Designing a minibinder against a Brevibacillus formosus protein

Our target is the peptidase C-terminal archaeal/bacterial domain-containing protein from Brevibacillus formosus.

Target sequence: MFKNMLRNVLCASAVISALTFGSQAAFANDIVQNQEKQSSAGGQIQAIKNQKDSVKPLYDYIWFRCTGLTNAHGWQTTFYNAKLTVNFTRTVTLQVNQTGNSPDVEYIIFKENGSTGGPTYLQARGSGPFLRQFVLEPGTYFVQYINYSKEPVDIYGTLS

Starting binder: MSPYLKALMVVIKFEFQGVGPREEKVARKVFSKLDLEGKRNILKFIEFKESRLEERGEDPEMVRNQLEAIRKLKKIAEEVIEEAQ

Co-folded model of the target and the binder:
């Protein structure tokens, strides 16, 4: 067995449920208080700080992150930790931010129990934010992604 | 895990890893367990991957190896479909 341990890659993913936030008693009071203080865009930093834990998502979404992902680590998946349930046909947004020296990442949305019916991928070369939208039919979905570069990339993404 | 999802994961793994005799046997077994619609869908996914790899064309050795693997998987899927008809 080679002791060539891949450099540490740290990946995590989870689902944030809109139904979980539908139990609103504590969040509603905090949200109302913070929204009354919202003020203009000029107070963005303070508003963002006050709203961070009180923002209610419109739909379930998943997030995923990796630190130090290289082509030696292969495909990463949210399948075991985070799946998105789409209950009616709607636009879903895949949004990612990746940072590294020449990253070359491909993200693919899979449907757990069938085909998505068309190409549901995002090819992201280089650092920066990337975003692509897809119209998804009802089903359960997850994301897999791979960095084709030998150079490590740090990734944060959401599918919502 | 559904049989179709297992087949998807086999394609992704072997595209990156390469397809030797052992991988070919595994892929053929996994694809053969799909119903005909599943067999056609896995072929469609393989063709999608082939198209993406052909478009990349920027790292000849690494992309060439992945494209070679995906083309072997494509042939296996085509054979499995033909045998099922």
């Amino acid at each position: 067995m080679f002791k060539n341990m891949l450099r540490n890659v740290l990946c995590a993913s989870a689902v944030i449920s809109a139904l979980t936030f539908g139990s609103q008693a504590a969040f509603a009071n905090d949200i109302v208080q913070n929204q009354e203080k919202q003020s203009s865009a000029g107070g963005q930093i303070q508003a963002i700080k006050n709203q961070k834990d009180s923002v209610k998502p419109l739909y379930d979404y998943i997030w995923f992150r990796c630190t130090g992902l290289t082509n030696a680590h292969g495909w990463q998946t949210t399948f075991y930790n985070a799946k998105l349930t789409v209950n009616f046909t709607r636009t879903v947004t895949l949004q990612v931010n990746q940072t590294g020296n020449s990253p070359d990442v491909e993200y693919i949305i899979f449907k757990e129990n069938g085909s998505t019916g068309g190409p549901t991928y995002l090819q992201a070369r280089g650092s920066g934010p990337f975003l692509r939208q897809f119209v998804l039919e009802p089903g359960t979905y997850f994301v897999q992604y791979i960095n084709y570069s030998k150079e490590p990339v740090d990734i944060y993404g959401t599918l919502s | 895990m559904s049989p179709y999802l297992k087949a998807l994961m086999v394609v992704i793994k072997f595209e990156f890893q390469g397809v030797g005799p052992r991988e070919e046997k595994v892929a053929r077994k996994v694809f053969s367990k799909l119903d005909l619609e599943g067999k056609r869908n896995i072929l469609k996914f393989i063709e999608f991957k082939e198209s993406r790899l052909e478009e990349r064309g920027e790292d000849p050795e690494m992309v060439r190896n992945q494209l070679e693997a995906i083309r072997k998987l494509k042939k296996i899927a085509e054979e499995v479909i033909e045998e099922a008809q």

Nothing here has been measured: every structure and every effect on binding is a computed prediction.

1. According to the structural model, changing the binder's Glu58 to Arg decreases binding. This loop residue has no steady contact with the target, yet the mutant cannot be placed reliably, so contacts offer no explanation. The starting design remains the current lead.

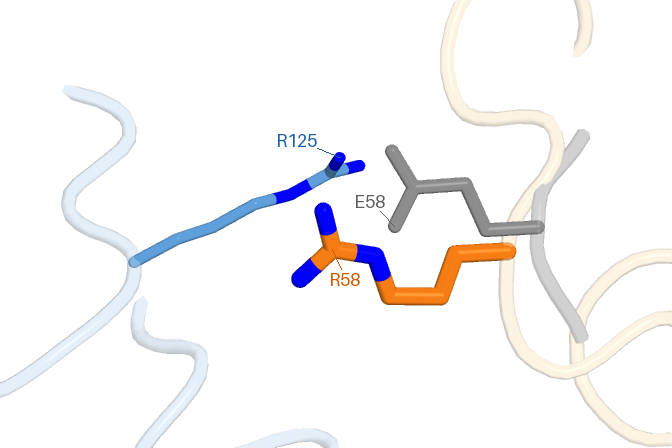
Glu58 to Arg, overlaid on the earlier pose with target Arg125; in close-ups, old side chains are gray, new ones orange and target residues blue. These views use one predicted model apiece and draw its polar contacts as dashes; only those that persist from model to model count as bonds in the text.

2. The Arg52 to Tyr mutant is predicted to perform far worse than the current lead. In the binder's third helix, Arg52 lies against target Tyr121 and hydrogen-bonds to target Gln123. The mutant has no dependable pose, perhaps because a rigid ring cannot replace arginine's flexible, charged reach.

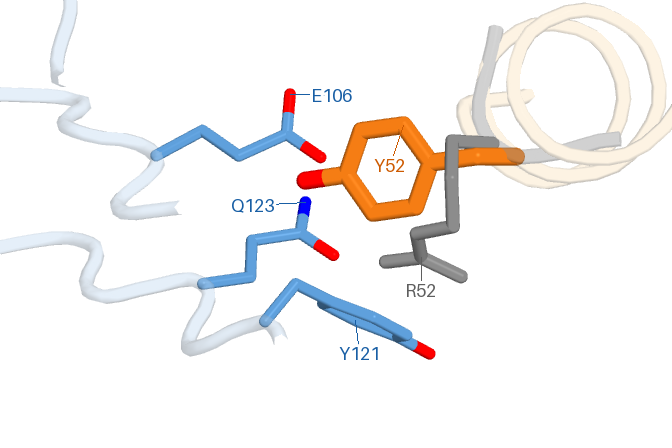
Arg52 to Tyr, overlaid on the earlier pose with target Glu106, Tyr121 and Gln123.

3. After Lys49 to Val, the binder is predicted to bind more loosely. Lys49, also in helix 3, only grazes the target's Trp75, Ile108 and Tyr148. With valine the pose becomes uncertain, so the long polar side chain may matter more than those light contacts suggest.

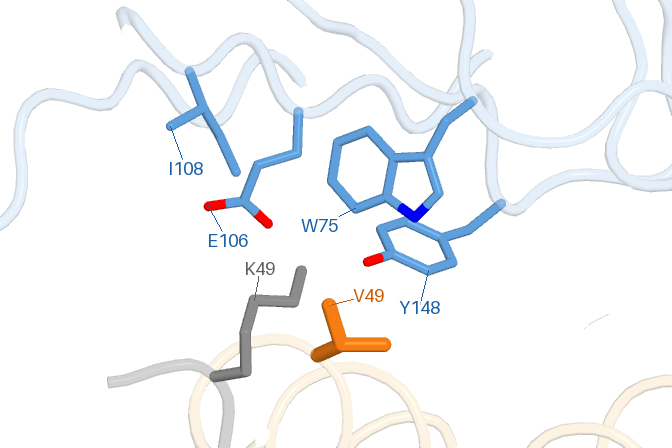
Lys49 to Val, with target Trp75, Glu106, Ile108 and Tyr148.

4. Leu5 to Val seems to help binding in the model. In helix 1, leucine touches target Phe79, Glu112 and Phe142; valine keeps the first two, and binder Leu8 loses target Phe110. Lost contacts hardly explain a gain, though the smaller residue may sit more comfortably. This mutant becomes the current lead.

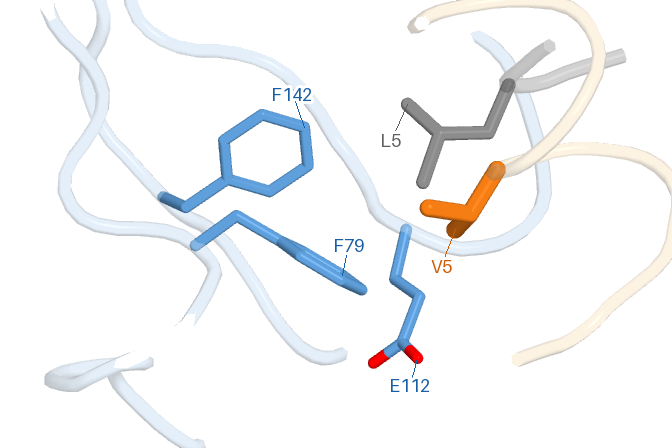
Leu5 to Val, with target Phe79, Glu112 and Phe142.

5. What Glu15 to Arg does to predicted binding is reduce it sharply. From helix 1, Glu15 hydrogen-bonds to target Trp75. Arginine cannot accept a hydrogen bond as glutamate does, which may be why the mutant finds no reliable position.

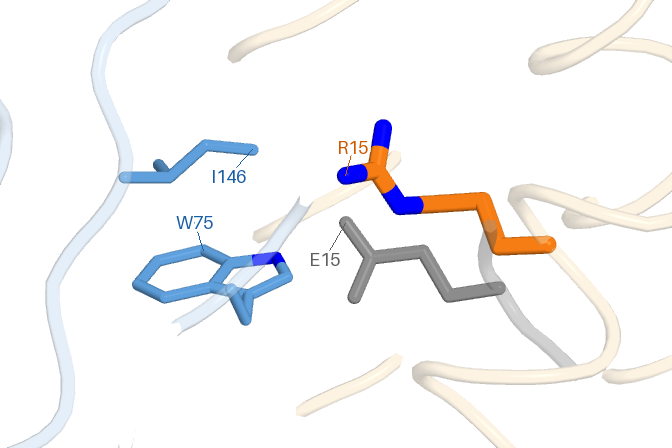
Glu15 to Arg, with target Trp75 and Ile146.

6. With Arg52 to Asp, the modelled interaction suffers badly. In the current lead, Arg52 rests on target Tyr121 and forms a salt bridge with target Glu106. The mutant's pose is unresolved, but aspartate would bring a negative charge toward that glutamate. Both substitutions here suggest a need for a long, positive side chain.

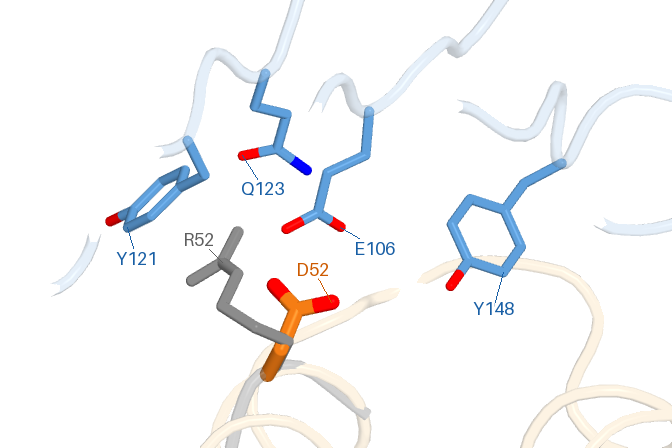
Arg52 to Asp, overlaid on the earlier pose with target Glu106, Tyr121, Gln123 and Tyr148.

7. According to the model, Phe45 to Arg together with Arg56 to Leu greatly decreases binding. Both sit in helix 3. Phe45 meets target Phe110, while Arg56 pairs with target Asp104 and touches Tyr148, despite the target's like-charged Arg125 nearby. The mutant gives up an aromatic contact and a salt bridge and has no trustworthy pose; we cannot apportion the blame.

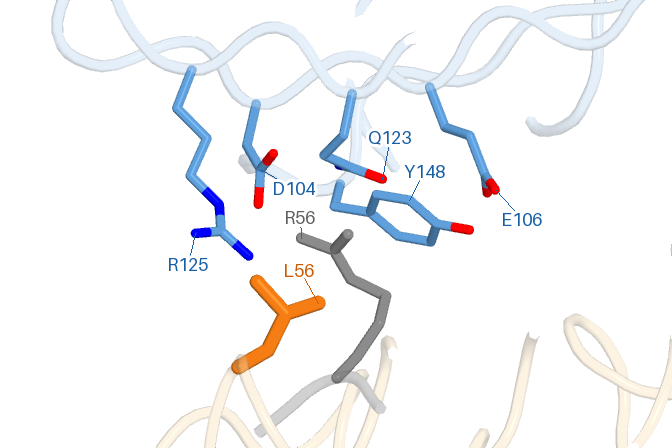
Arg56 to Leu, with target Asp104, Glu106, Arg125 and Tyr148.

8. The Met9 to Lys mutant is predicted to outperform the current lead. Methionine, in helix 1, touches target Phe79; lysine also reaches Tyr80, plausibly laying its carbon chain along the rings with its charge in water. The pose shifts: binder Ile12 gains target Phe79 and Phe142, and Leu8 gains target Glu112, while binder Phe16 and Met62 lose target Gly74 and Tyr148, respectively. We carry this substitution forward.

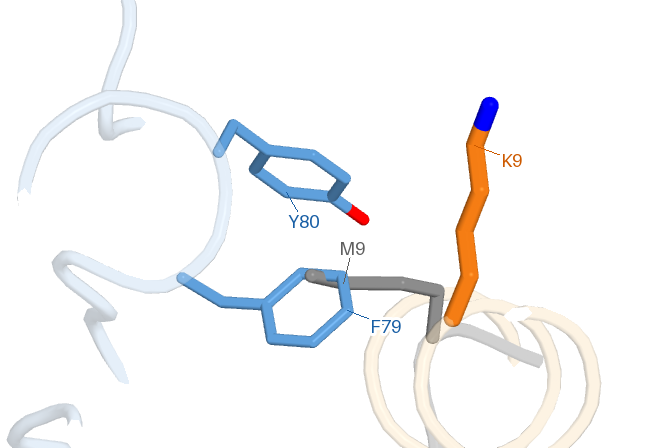
Met9 to Lys, with the old binder overlaid on the new pose beside target Phe79 and Tyr80.

9. After Glu15 to Arg in this new background, the binder is expected to bind much more loosely. Both side chains touch target Trp75, and binder Phe16 gains that ring as Met62 loses target Ala72. These small changes do not explain the drop, but two backgrounds now point to the charge reversal or added bulk being unwelcome.

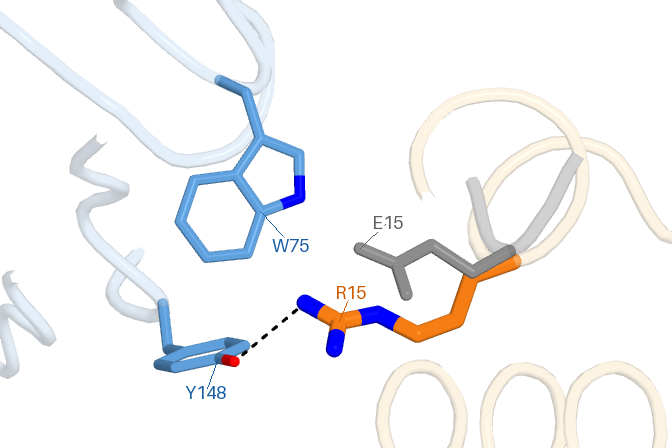
Glu15 to Arg, with the old binder overlaid on the new pose beside target Trp75 and Tyr148.

10. Lys9 to Gln seems to hurt predicted binding. Glutamine touches the same target residues, Phe79 and Tyr80, so the contacts leave this unexplained. Since lysine also beats methionine, its positive charge may count.

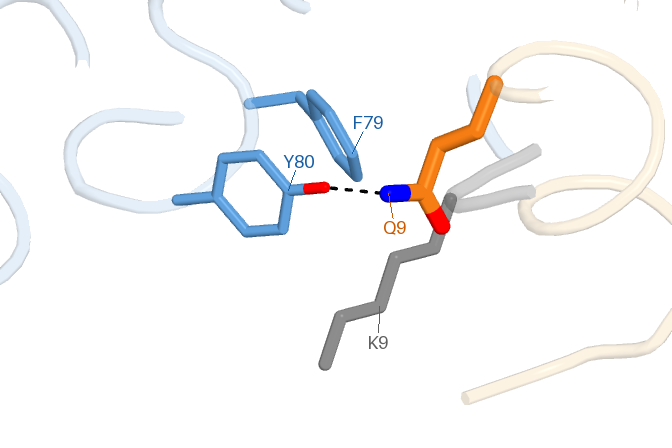
Lys9 to Gln, with target Phe79 and Tyr80.

11. The expected effect of Ile12 to Lys is to reduce binding. From helix 1, Ile12 nestles among target Phe79, Tyr80, Phe142 and Gln144. Lysine trades them all for Trp75, the pose shifts, and binder Val5, Leu8 and Lys9 each lose a contact, although others form farther along. This largely aromatic patch apparently prefers a hydrophobic partner.

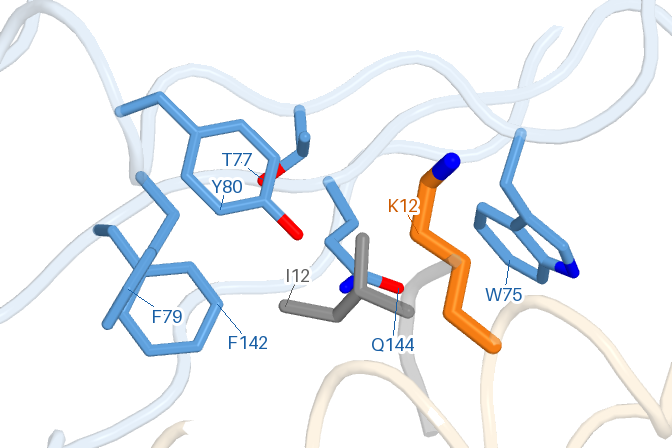
Ile12 to Lys, with target Trp75, Phe79, Tyr80, Phe142 and Gln144.

12. With Leu8 to Gly and Phe16 to Leu, both in helix 1, the computed interaction suffers heavily. Leu8 had covered target Phe79, Glu112 and Phe142, and Phe16 had touched target Gln33 and Asn34. No reliable pose emerges. Glycine removes a side chain and tends to destabilize helices, but either substitution could be responsible.

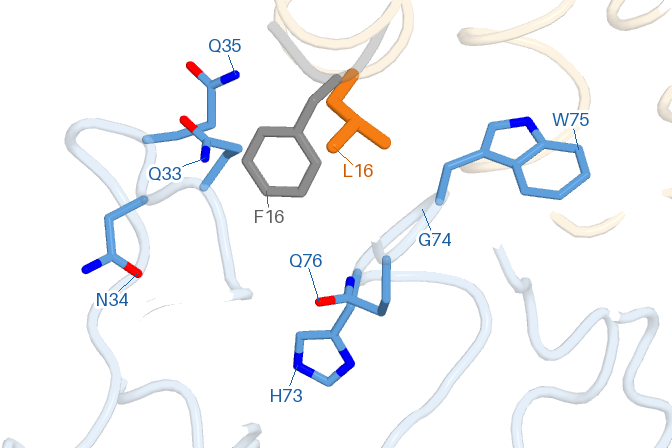
Phe16 to Leu, overlaid on the earlier pose with target Gln33, Asn34, Gly74 and Trp75.

13. According to the model, Phe16 to Trp together with Met62 to Ser increases binding. Position 16 moves from target Gln33 and Asn34 to Asn71, Ala72 and Gly74. In helix 4, methionine's contacts with target Asn71 and Ala72 give way to a serine hydrogen bond with Asn71. Binder Glu15 also regains its bond to target Trp75, while a few packing contacts disappear. This mutant alone cannot tell us which substitution helps, and both enter the current lead.

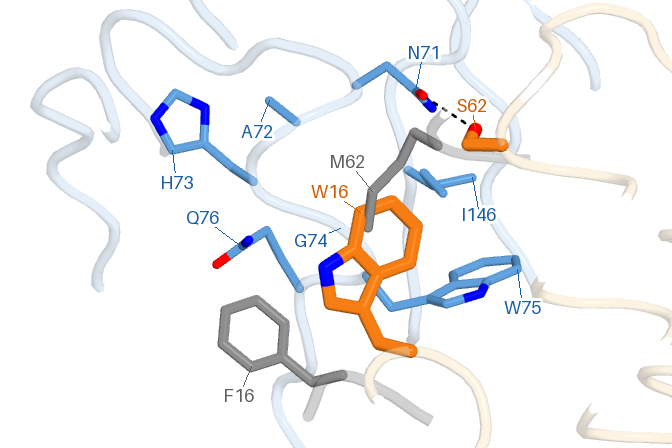
Phe16 to Trp and Met62 to Ser, with target Asn71, Ala72, Gly74 and Trp75.

14. The Phe48 to His mutant is predicted to perform worse than the current lead. In helix 3, Phe48 spans target Ile108 and Phe110, whereas histidine keeps only Phe110. A smaller, more polar ring probably covers this hydrophobic surface less well.

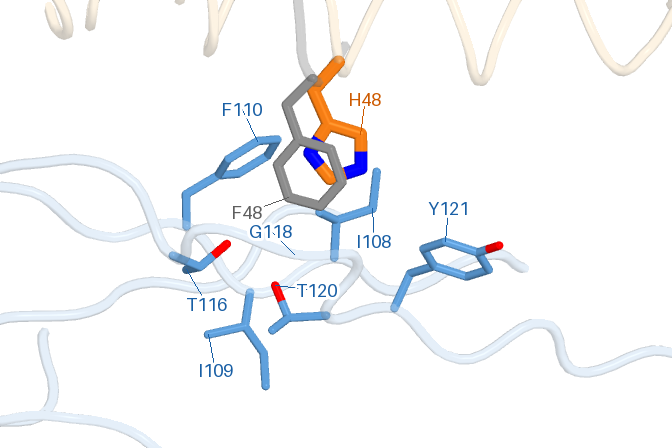
Phe48 to His, with target Ile108, Phe110 and Tyr121.

15. After Trp16 to Phe, the binder is predicted to bind tighter. Phenylalanine gives up target Asn71, Ala72 and Gly74, merely brushing Arg7 and His73. The gain may arise elsewhere: binder Ile12 picks up target Tyr80, Phe48 regains target Tyr121, and Glu15 switches its hydrogen bond from target Trp75 to Gln144. This becomes the current lead. It differs from mutant 8 only by Met62 to Ser, so we can now credit the serine.

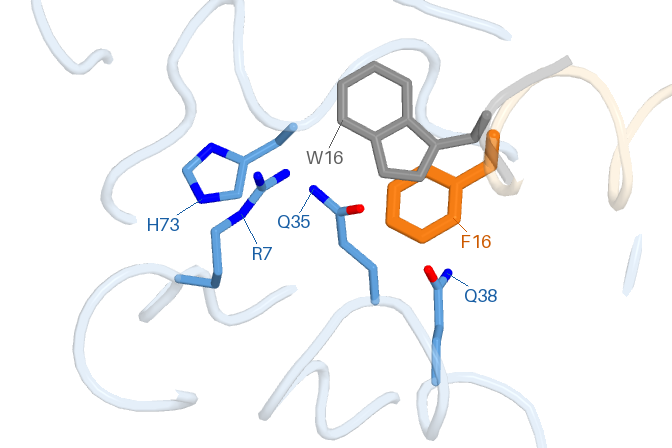
Trp16 to Phe, with the old binder overlaid on the new pose beside target Arg7 and His73.

16. Lys49 to Ile seems to hurt binding severely in the model. Lys49 now lies against target Trp75 and Phe110 and hydrogen-bonds to target Gln144. Isoleucine keeps both ring contacts but loses the bond. Together with the valine result, this suggests that a branched hydrophobic residue cannot replace lysine's reach and polar tip.

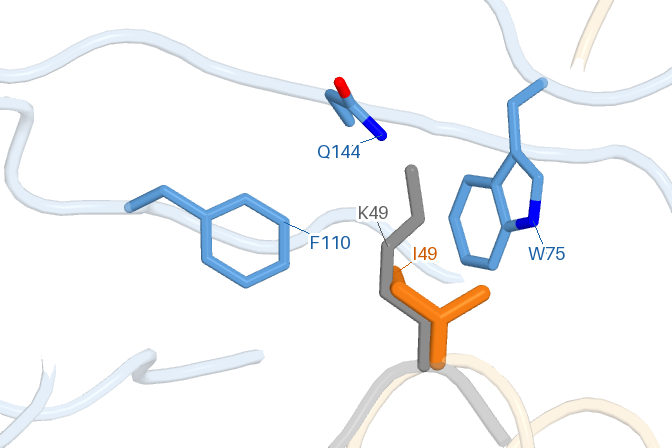
Lys49 to Ile, with target Trp75, Phe110 and Gln144.

17. What Ile12 to Ser does to predicted binding is reduce it. Serine hydrogen-bonds to target Gln144 but abandons Thr77, Phe79, Tyr80 and Phe142, and binder Glu15 shifts its bond from target Gln144 back to Trp75. As with lysine, the likely cost is the lost hydrophobic packing.

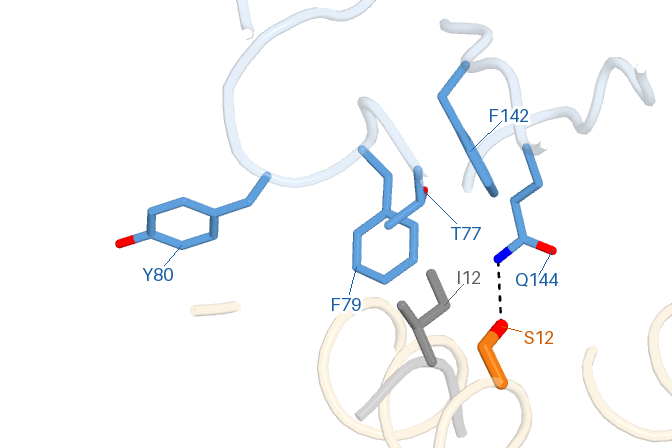
Ile12 to Ser, with target Thr77, Phe79, Tyr80, Phe142 and Gln144.

18. With Ser62 to Ile, the modelled interaction suffers greatly. Serine touches target Asn71; isoleucine adds Ala72, but binder Glu15 loses its hydrogen bond to target Gln144. Since methionine also trails serine, this spot probably suits something small and polar.

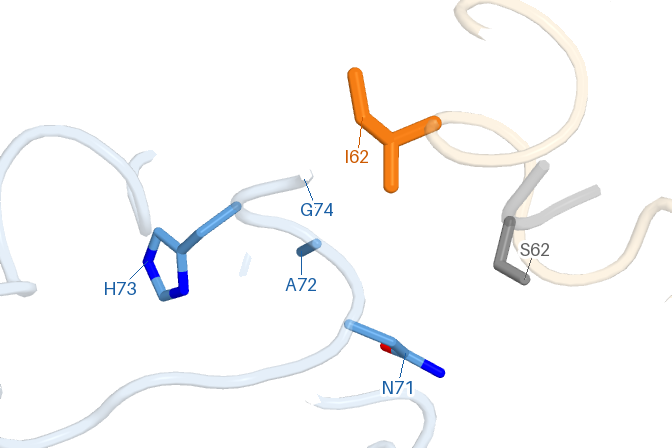
Ser62 to Ile, with the old binder overlaid on the new pose beside target Asn71 and Ala72.

The best design overall is mutant 15, carrying Leu5 to Val, Met9 to Lys and Met62 to Ser. It is predicted to bind far better than the starting design, and its interface is modelled with confidence.

Final binder: MSPYVKALKVVIKFEFQGVGPREEKVARKVFSKLDLEGKRNILKFIEFKESRLEERGEDPESVRNQLEAIRKLKKIAEEVIEEAQ

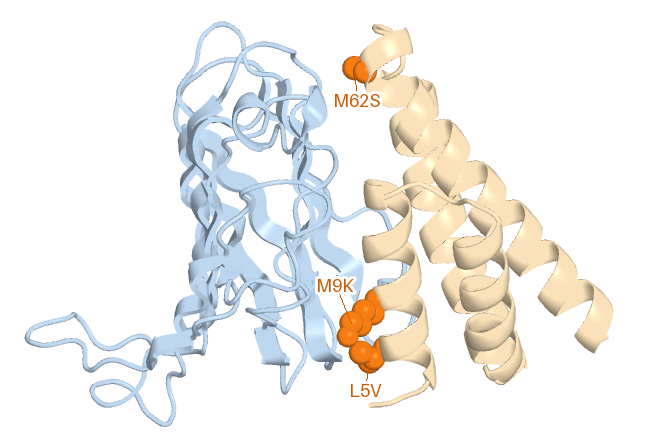
The final complex, with the target pale blue, the binder pale orange and side chains that differ from the start as orange spheres.

So what does this target want? The predictions favor hydrophobic cover for its aromatic surface: binder Ile12, with Val5 and Leu8, around target Phe79, and binder Phe45 and Phe48 on target Phe110. Beside that core, they favor long, positive side chains: Lys9 along target Phe79 and Tyr80, Lys49 reaching target Gln144, and Arg52 and Arg56 pairing with target Glu106 and Asp104. For Leu8, Phe45 and Arg56, the evidence comes only from contacts and double substitutions. The predictions also favor Glu15 as a hydrogen-bond acceptor near target Trp75 and Gln144, and a small, polar Ser62 beside target Asn71.

They argue against polar residues at binder positions 12 and 48, arginine at 15 or 58, tryptophan at 16, branched hydrophobics at 49, losing the arginine at 52, and hydrophobic bulk at 62. Extra contacts alone do not ensure better predicted binding.